Scientist: How does this starting minibinder sit on its target, a pyridoxamine 5'-phosphate oxidase family protein from Nocardiaceae?

Target: MTNRTVPNRVRGSEDRRRVLDSDNAHRLARRATVARLIGHDHFGPTIDPVSIVWSGSRLYFYAEGRSRLGWSALDSSVVLEVDAEDDAHLTVSTVVIHGIARAVVDARLEVLEQLLPRPHSDGPPMHRLVEVTPTSVSGVELMRGPTAGETNSRG

Starting design: MTEEEVASAIAGLEADARQVAQEREDYVRNHPNPDPVALESWAQLSRLIAGVIEKLRRRQAELARERGQ

Folding the sequences together gives this model.
Amino acid sequence: MTNRTVPNRVRGSEDRRRVLDSDNAHRLARRATVARLIGHDHFGPTIDPVSIVWSGSRLYFYAEGRSRLGWSALDSSVVLEVDAEDDAHLTVSTVVIHGIARAVVDARLEVLEQLLPRPHSDGPPMHRLVEVTPTSVSGVELMRGPTAGETNSRG
Amino acid sequence: MTEEEVASAIAGLEADARQVAQEREDYVRNHPNPDPVALESWAQLSRLIAGVIEKLRRRQAELARERGQ
């Protein structure tokens, strides 16, 4: 792919956007504590925030069993998105995780609840712990440098 | 939980512990400069699994004593 629009041809918006390599995308994903669960219902695409924890090779979150966030509304495939900000370098990164979701049952619940506390519920438990086995982890970094300062300094 | 359910849970968690150990070994083998956060996540998971197994073994012993009475 020698002609994939070399970044030095476009100094503005393309220089402000960089594709993360695999190691960096995984590093950011492992450190995230909140993700956006991307789904689909009768009215179209949905986005719902969920607390997550990445442990070992998998990540975990709680889904409502009957909500539009419930994975029974989709096949076993899921998409999650996480953000990371670096205020010192004025960057925002986004990582998209594709994976296969499976409900956690049996004694593994007791183990994983120590990593990710169950959400509060005044009545019967309404949430199901979901295990995601990632199939793809990719991301981009957006750089927000001082554009005004850059142009002013050059005259 | 019945004695049979406790034994099944222990066996399942023991298998999970072996899989976690194997996954960590595979990760180290395939990454010359492994991420320390990643390595700790497997180590933490192994410790938590071991703790739940220990709790279940105590429950198993308790149930065996109740059956013998």

Colleague: It uses two helices. The second runs from the target's Arg30 and Arg31, past Ser55 and Gly56, to a helix bearing Glu110, Val111, Gln114 and Leu115. The first meets the target's Ala107, Arg108, Ser57 and Arg58. All structures and outcomes here are computed, not measured.

Scientist: The binder's Leu48 rests against the target's Gln114 and Leu115. What does L48F do?

Colleague: The mutant is predicted to bind much more weakly, and has no reliable placement on the target. Phenylalanine is still nonpolar, so its broad, rigid ring may be a poor fit against this helix.

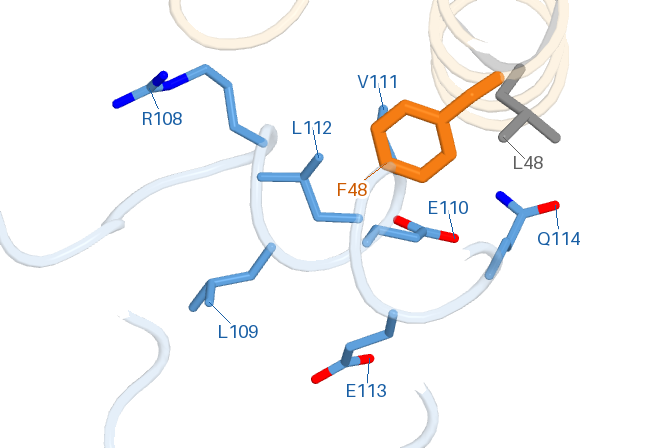
L48F overlaid on the starting pose near target residues Arg108 to Gln114, with the old side chain gray, the new one orange and the target blue. Throughout, dashed lines are the polar contacts of just the one model drawn; the discussion ignores those that don't recur across predictions.

Scientist: And L48Q, putting an amide beside those same target residues?

Colleague: Predicted affinity falls sharply, and the binder's position is again uncertain. Glutamine is nearer leucine's size, but its polar tip probably cannot replace the hydrophobic contact.

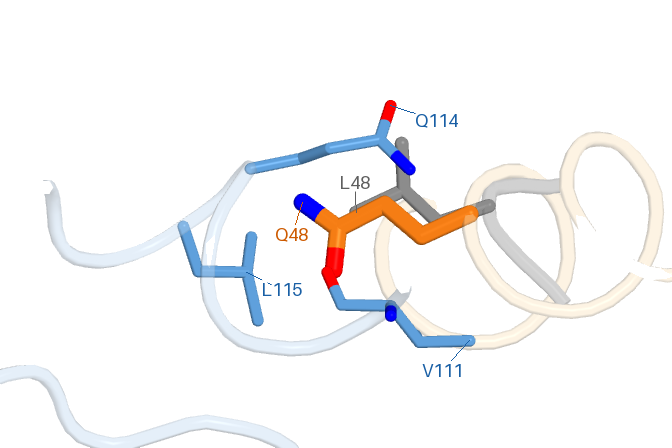
L48Q overlaid on the starting pose, with the target's Val111, Gln114 and Leu115.

Scientist: Val37 in the second helix leans on the target's Arg31. What about V37Q?

Colleague: Predicted binding is far weaker, with no trustworthy pose. Arginine has a hydrocarbon stem below its charged tip, and compact valine may cover that better than flexible, polar glutamine.

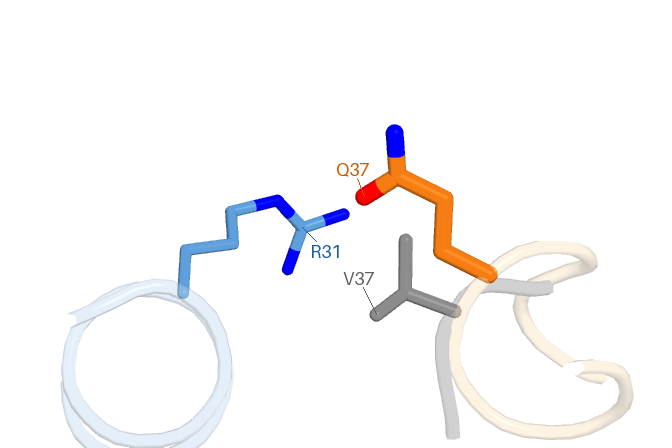
V37Q overlaid on the starting pose, with the target's Arg31.

Scientist: The binder's Leu45 only grazes the target's Ser55, Val111, Leu112 and Leu115. How does L45D fare?

Colleague: Predicted affinity drops steeply, and no clear binding arrangement emerges. Those neighbours are mostly nonpolar, so a carboxylate would probably lose its water without gaining a partner.

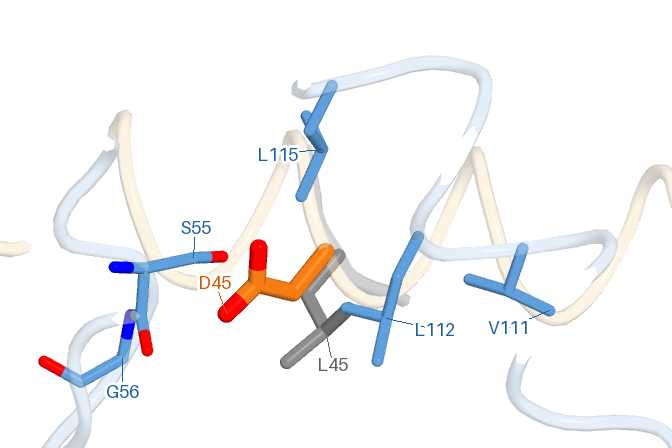
L45D overlaid on the starting pose, with the target's Ser55, Gly56, Val111, Leu112 and Leu115.

Scientist: What if that leucine becomes a neutral amide, with L45N?

Colleague: This too is predicted to bind far more weakly, without a settled pose, so charge alone cannot be the explanation. The position seems to need a nonpolar side chain despite its light contacts. Both replacements also favor helices less than leucine does.

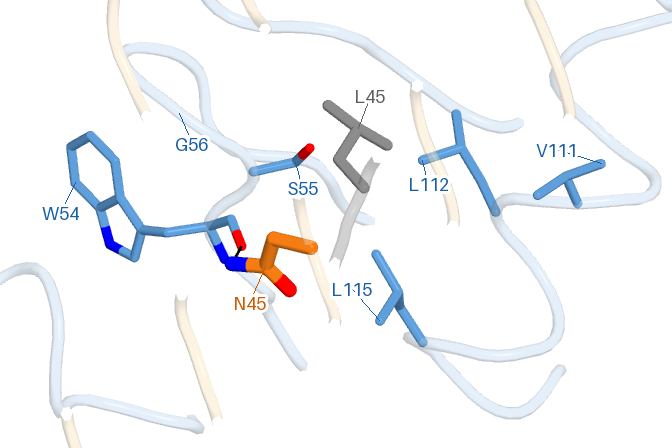
L45N with the target's Trp54, Ser55, Gly56, Val111, Leu112 and Leu115.

Scientist: Gly12 in the first helix has no lasting contact with the target. What happens with G12Q?

Colleague: The mutant is predicted to bind more tightly and becomes the working design. Gln12 lies against the target's Asp106 and hydrogen-bonds to it. The added contact may help, as may removing a flexible glycine from a helix.

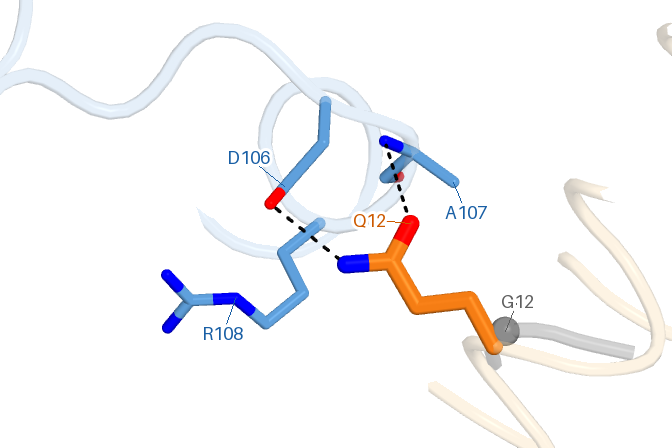
G12Q with the target's Asp106, Ala107 and Arg108.

Scientist: A turn earlier, the binder's Ala9 just brushes the target's Ala107. What does adding A9K do?

Colleague: Predicted affinity rises, so the working design now carries G12Q+A9K. Lys9 packs against Ala107, plausibly because its long stem reaches farther than a methyl group. Elsewhere, the backbone of the binder's Asn33 gains a hydrogen bond to the target's Arg27, while the binder's Asp16 loses a salt bridge to the target's Arg108, so the effect may not be purely local.

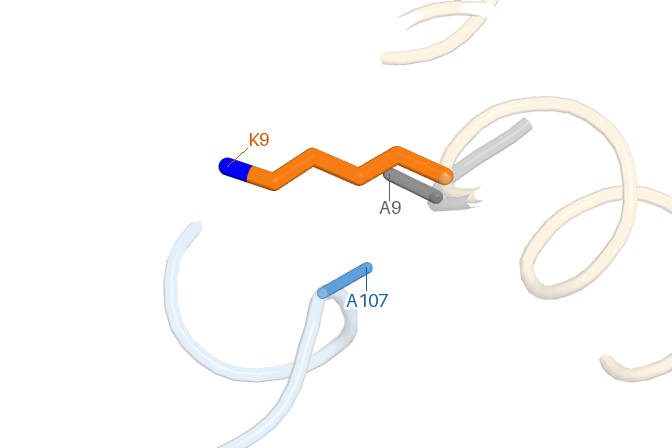
A9K with the target's Ala107.

Scientist: The binder's Ala38 sits against the target's Arg30. What about A38V?

Colleague: It is predicted to bind much more weakly. Valine still touches Arg30, and the Asp16 salt bridge returns, but the Asn33 hydrogen bond goes and the binder's Ser41 stops packing against the target's Ser55. The extra bulk may push this end of the helix away.

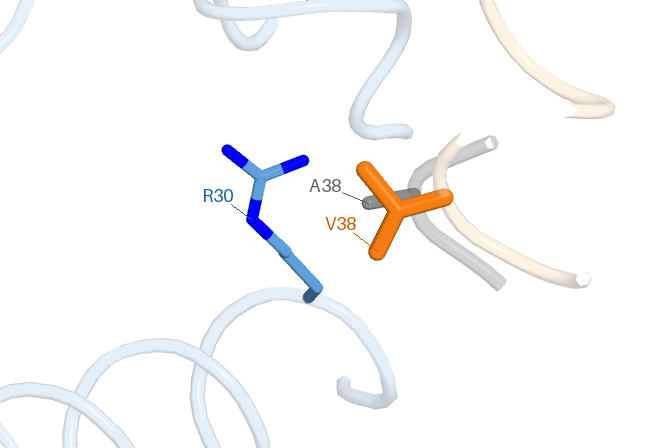
A38V with the target's Arg30.

Scientist: And A38Y, offering that arginine a ring in place of the methyl group?

Colleague: Again there is a large fall in predicted affinity. Tyrosine keeps contact with Arg30, but the same Asn33 and Ser41 contacts disappear, along with packing between the binder's Asp35 and the target's Arg27. Aromatic rings often pair well with arginine, but here there appears to be too little room.

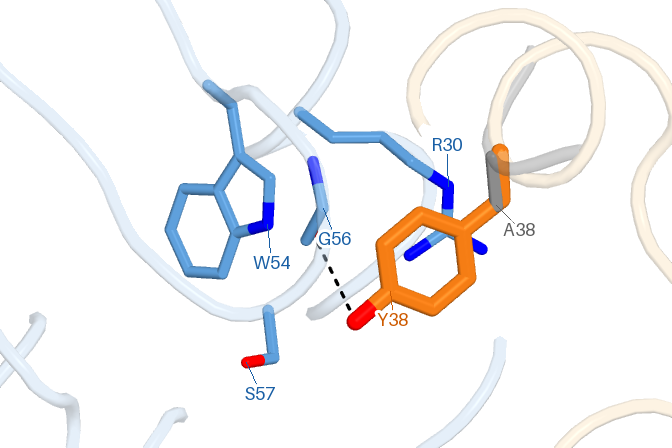
A38Y with the target's Arg30, Trp54, Gly56 and Ser57.

Scientist: The binder's Leu13 touches the target's Ala107 and Arg108. How does L13I compare?

Colleague: Predicted affinity is about the same, and the working design keeps leucine. Isoleucine touches only Ala107, and the binder's Gln12 shifts from the target's Asp106 to Ala107. Salt bridges form from the binder's Lys9 and Asp35 to the target's Glu110 and Arg30, respectively. The gains and losses may simply balance.

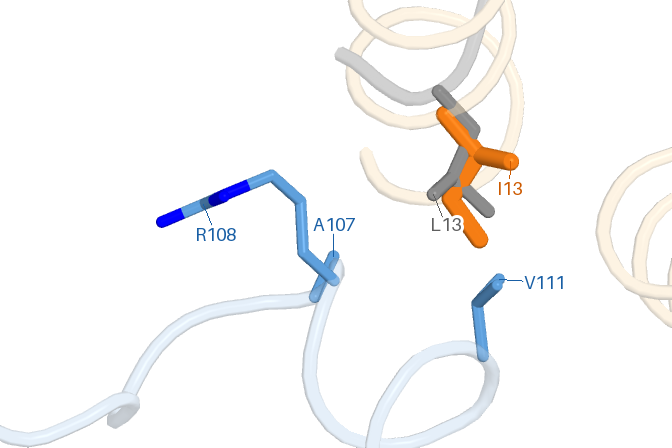
L13I with the target's Ala107, Arg108 and Val111.

Scientist: What about L13F at that same contact?

Colleague: That mutant is predicted to bind far more weakly. The ring keeps both of leucine's partners and reaches the target's Val111, which the binder's Leu48 now touches too. However, the binder's Lys55 loses its salt bridge to the target's Glu110, and Gln12 no longer packs against the target's Asp106. A larger side chain may add contacts of its own while displacing others.

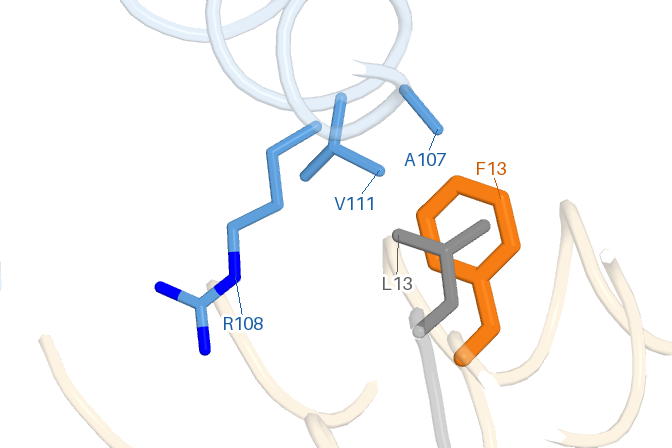
L13F with the target's Ala107, Arg108 and Val111.

Scientist: Back at the binder's Leu48, beside the target's Gln114 and Leu115, what does L48E do?

Colleague: Predicted affinity falls a long way, leaving no dependable pose. Glutamate puts a charge against a partly nonpolar surface. Taken with phenylalanine and glutamine, it suggests that both leucine's shape and its hydrophobicity matter.

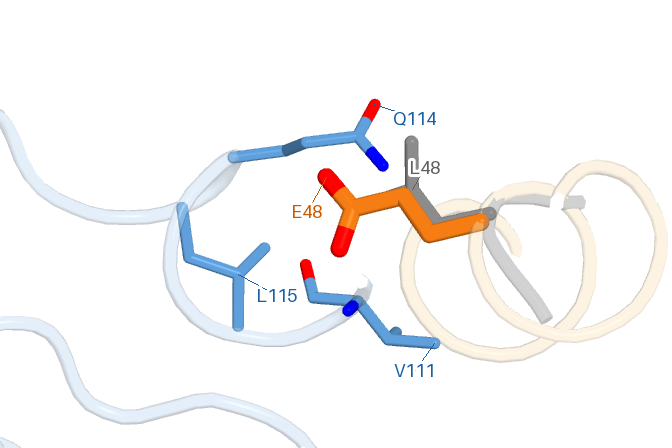
L48E overlaid on the working design's pose, with the target's Val111, Gln114 and Leu115.

Scientist: And A38R, where the binder's alanine meets the target's Arg30?

Colleague: Predicted binding is much weaker, and the binder's placement is unresolved. Like charges may repel, but neutral valine and tyrosine also do poorly, so size is the simplest shared explanation.

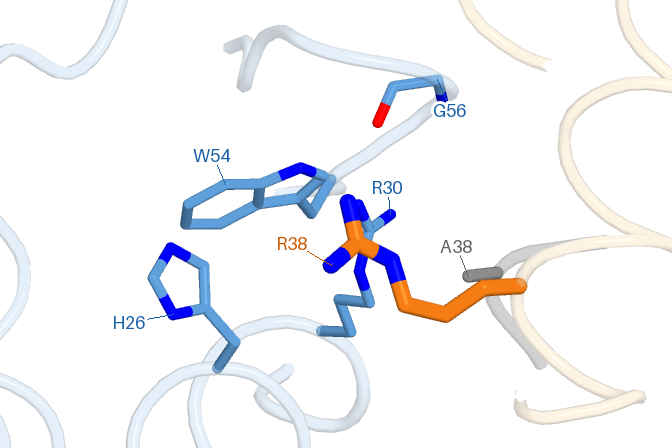
A38R overlaid on the working design's pose, with the target's His26, Arg30, Trp54 and Gly56.

Scientist: The binder's Glu23 hydrogen-bonds to the target's Ser57 and forms a salt bridge with its Arg58. What follows from E23L?

Colleague: A steep loss of predicted affinity, with no convincing pose. Leucine can make neither interaction, and this pair probably helps hold the first helix in place.

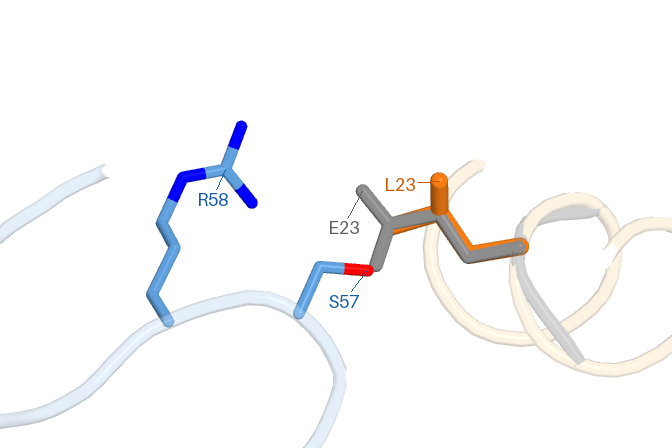
E23L overlaid on the working design's pose, with the target's Ser57 and Arg58.

Scientist: The binder's Asp16 lies against the target's Arg108. What does D16Y do?

Colleague: The mutant is predicted to bind more tightly, and the change joins the working design. Tyr16 also packs against Arg108, where its ring may offer a broader surface and a cation–π interaction. The binder's Asp35 gains a salt bridge to the target's Arg30, and its Trp42 gains packing against the target's Ser57. Meanwhile, the binder's Leu13 leaves Arg108, and Gln12 trades the target's Asp106 for Ala107, giving up its hydrogen bond.

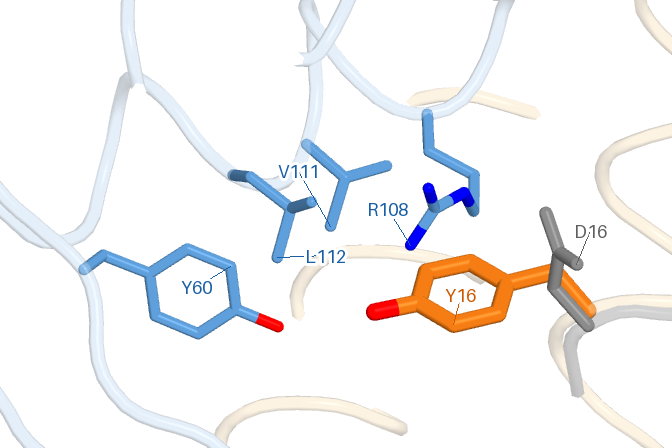
D16Y with the target's Tyr60, Arg108, Val111 and Leu112.

Scientist: The binder's Gln44 now makes only glancing contact with the target's Leu115. What about Q44A?

Colleague: Predicted affinity is essentially unchanged, and glutamine stays. Alanine makes no consistent contact, so this side chain seems to contribute little.

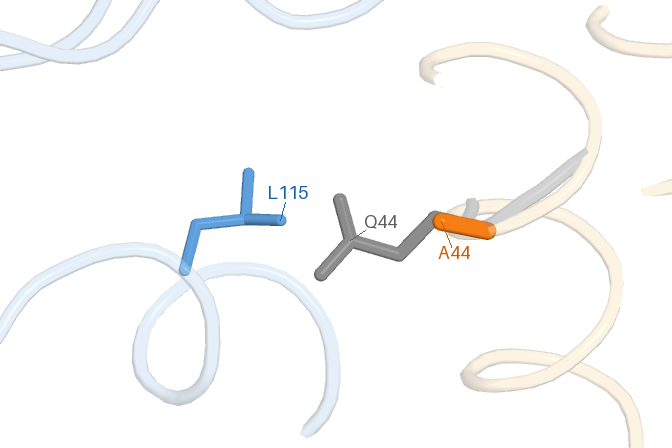
Q44A with the target's Leu115.

Scientist: And Q12I, with the binder's Gln12 now resting on the target's Ala107?

Colleague: Predicted binding holds about level, so the change is not kept. Isoleucine also rests on Ala107, and the binder's Leu13 regains contact with the target's Arg108. In this background, position 12 apparently has no need for an amide.

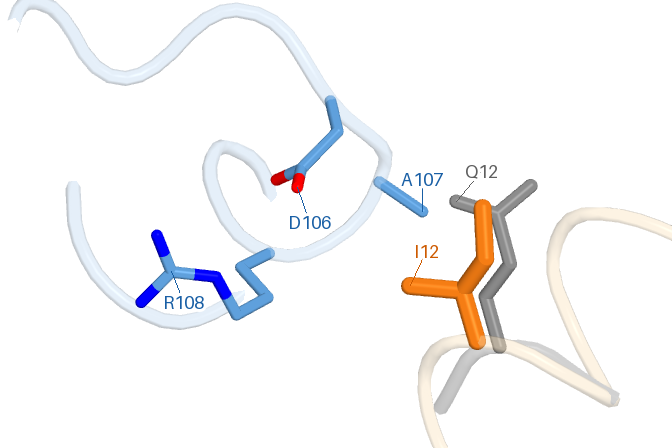
Q12I with the target's Asp106, Ala107 and Arg108.

Scientist: Which design comes out best overall?

Colleague: The one carrying A9K+G12Q+D16Y, all in the first helix. It is predicted to bind far more tightly than the start, with a confidently modelled interface.

Final design: MTEEEVASKIAQLEAYARQVAQEREDYVRNHPNPDPVALESWAQLSRLIAGVIEKLRRRQAELARERGQ

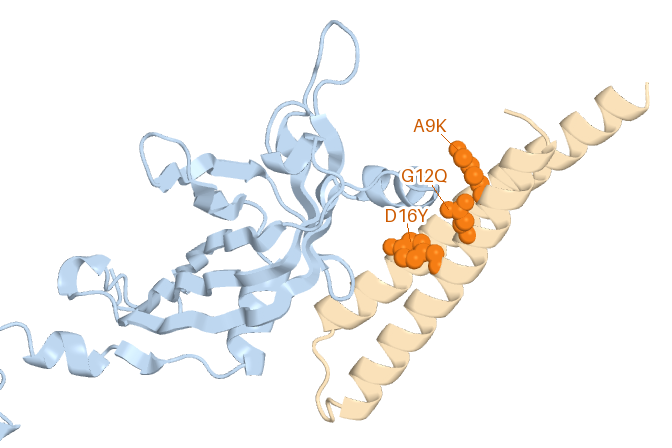
The final complex, with the target pale blue, the binder pale orange and the side chains that differ from the start as orange spheres.

Scientist: So what does this target want from a binder?

Colleague: On the binder's first helix, the predictions favor lysine at 9 and glutamine or isoleucine at 12, against the target's Ala107. They favor leucine or isoleucine at 13 over phenylalanine, tyrosine at 16 against the target's Arg108, and glutamate at 23 for its Ser57 and Arg58.

On the second helix, they favor compact valine at 37 and small alanine at 38, against the target's Arg31 and Arg30, and leucines at 45 and 48 facing its nonpolar patch around Val111 and Leu115. Position 44 tolerates alanine.

Other binder residues support the modelled interface but are untested. Asp35 pairs with the target's Arg27, Arg30 and Arg31, Ser41 and Trp42 meet its Ser55 to Ser57 stretch, Ile49 and Val52 cover its Val111, and Lys55 pairs with its Glu110. The predictions argue against polar replacements at binder positions 37, 45 and 48, extra bulk at 13, 38 and 48, and a hydrophobic replacement for the carboxylate at 23.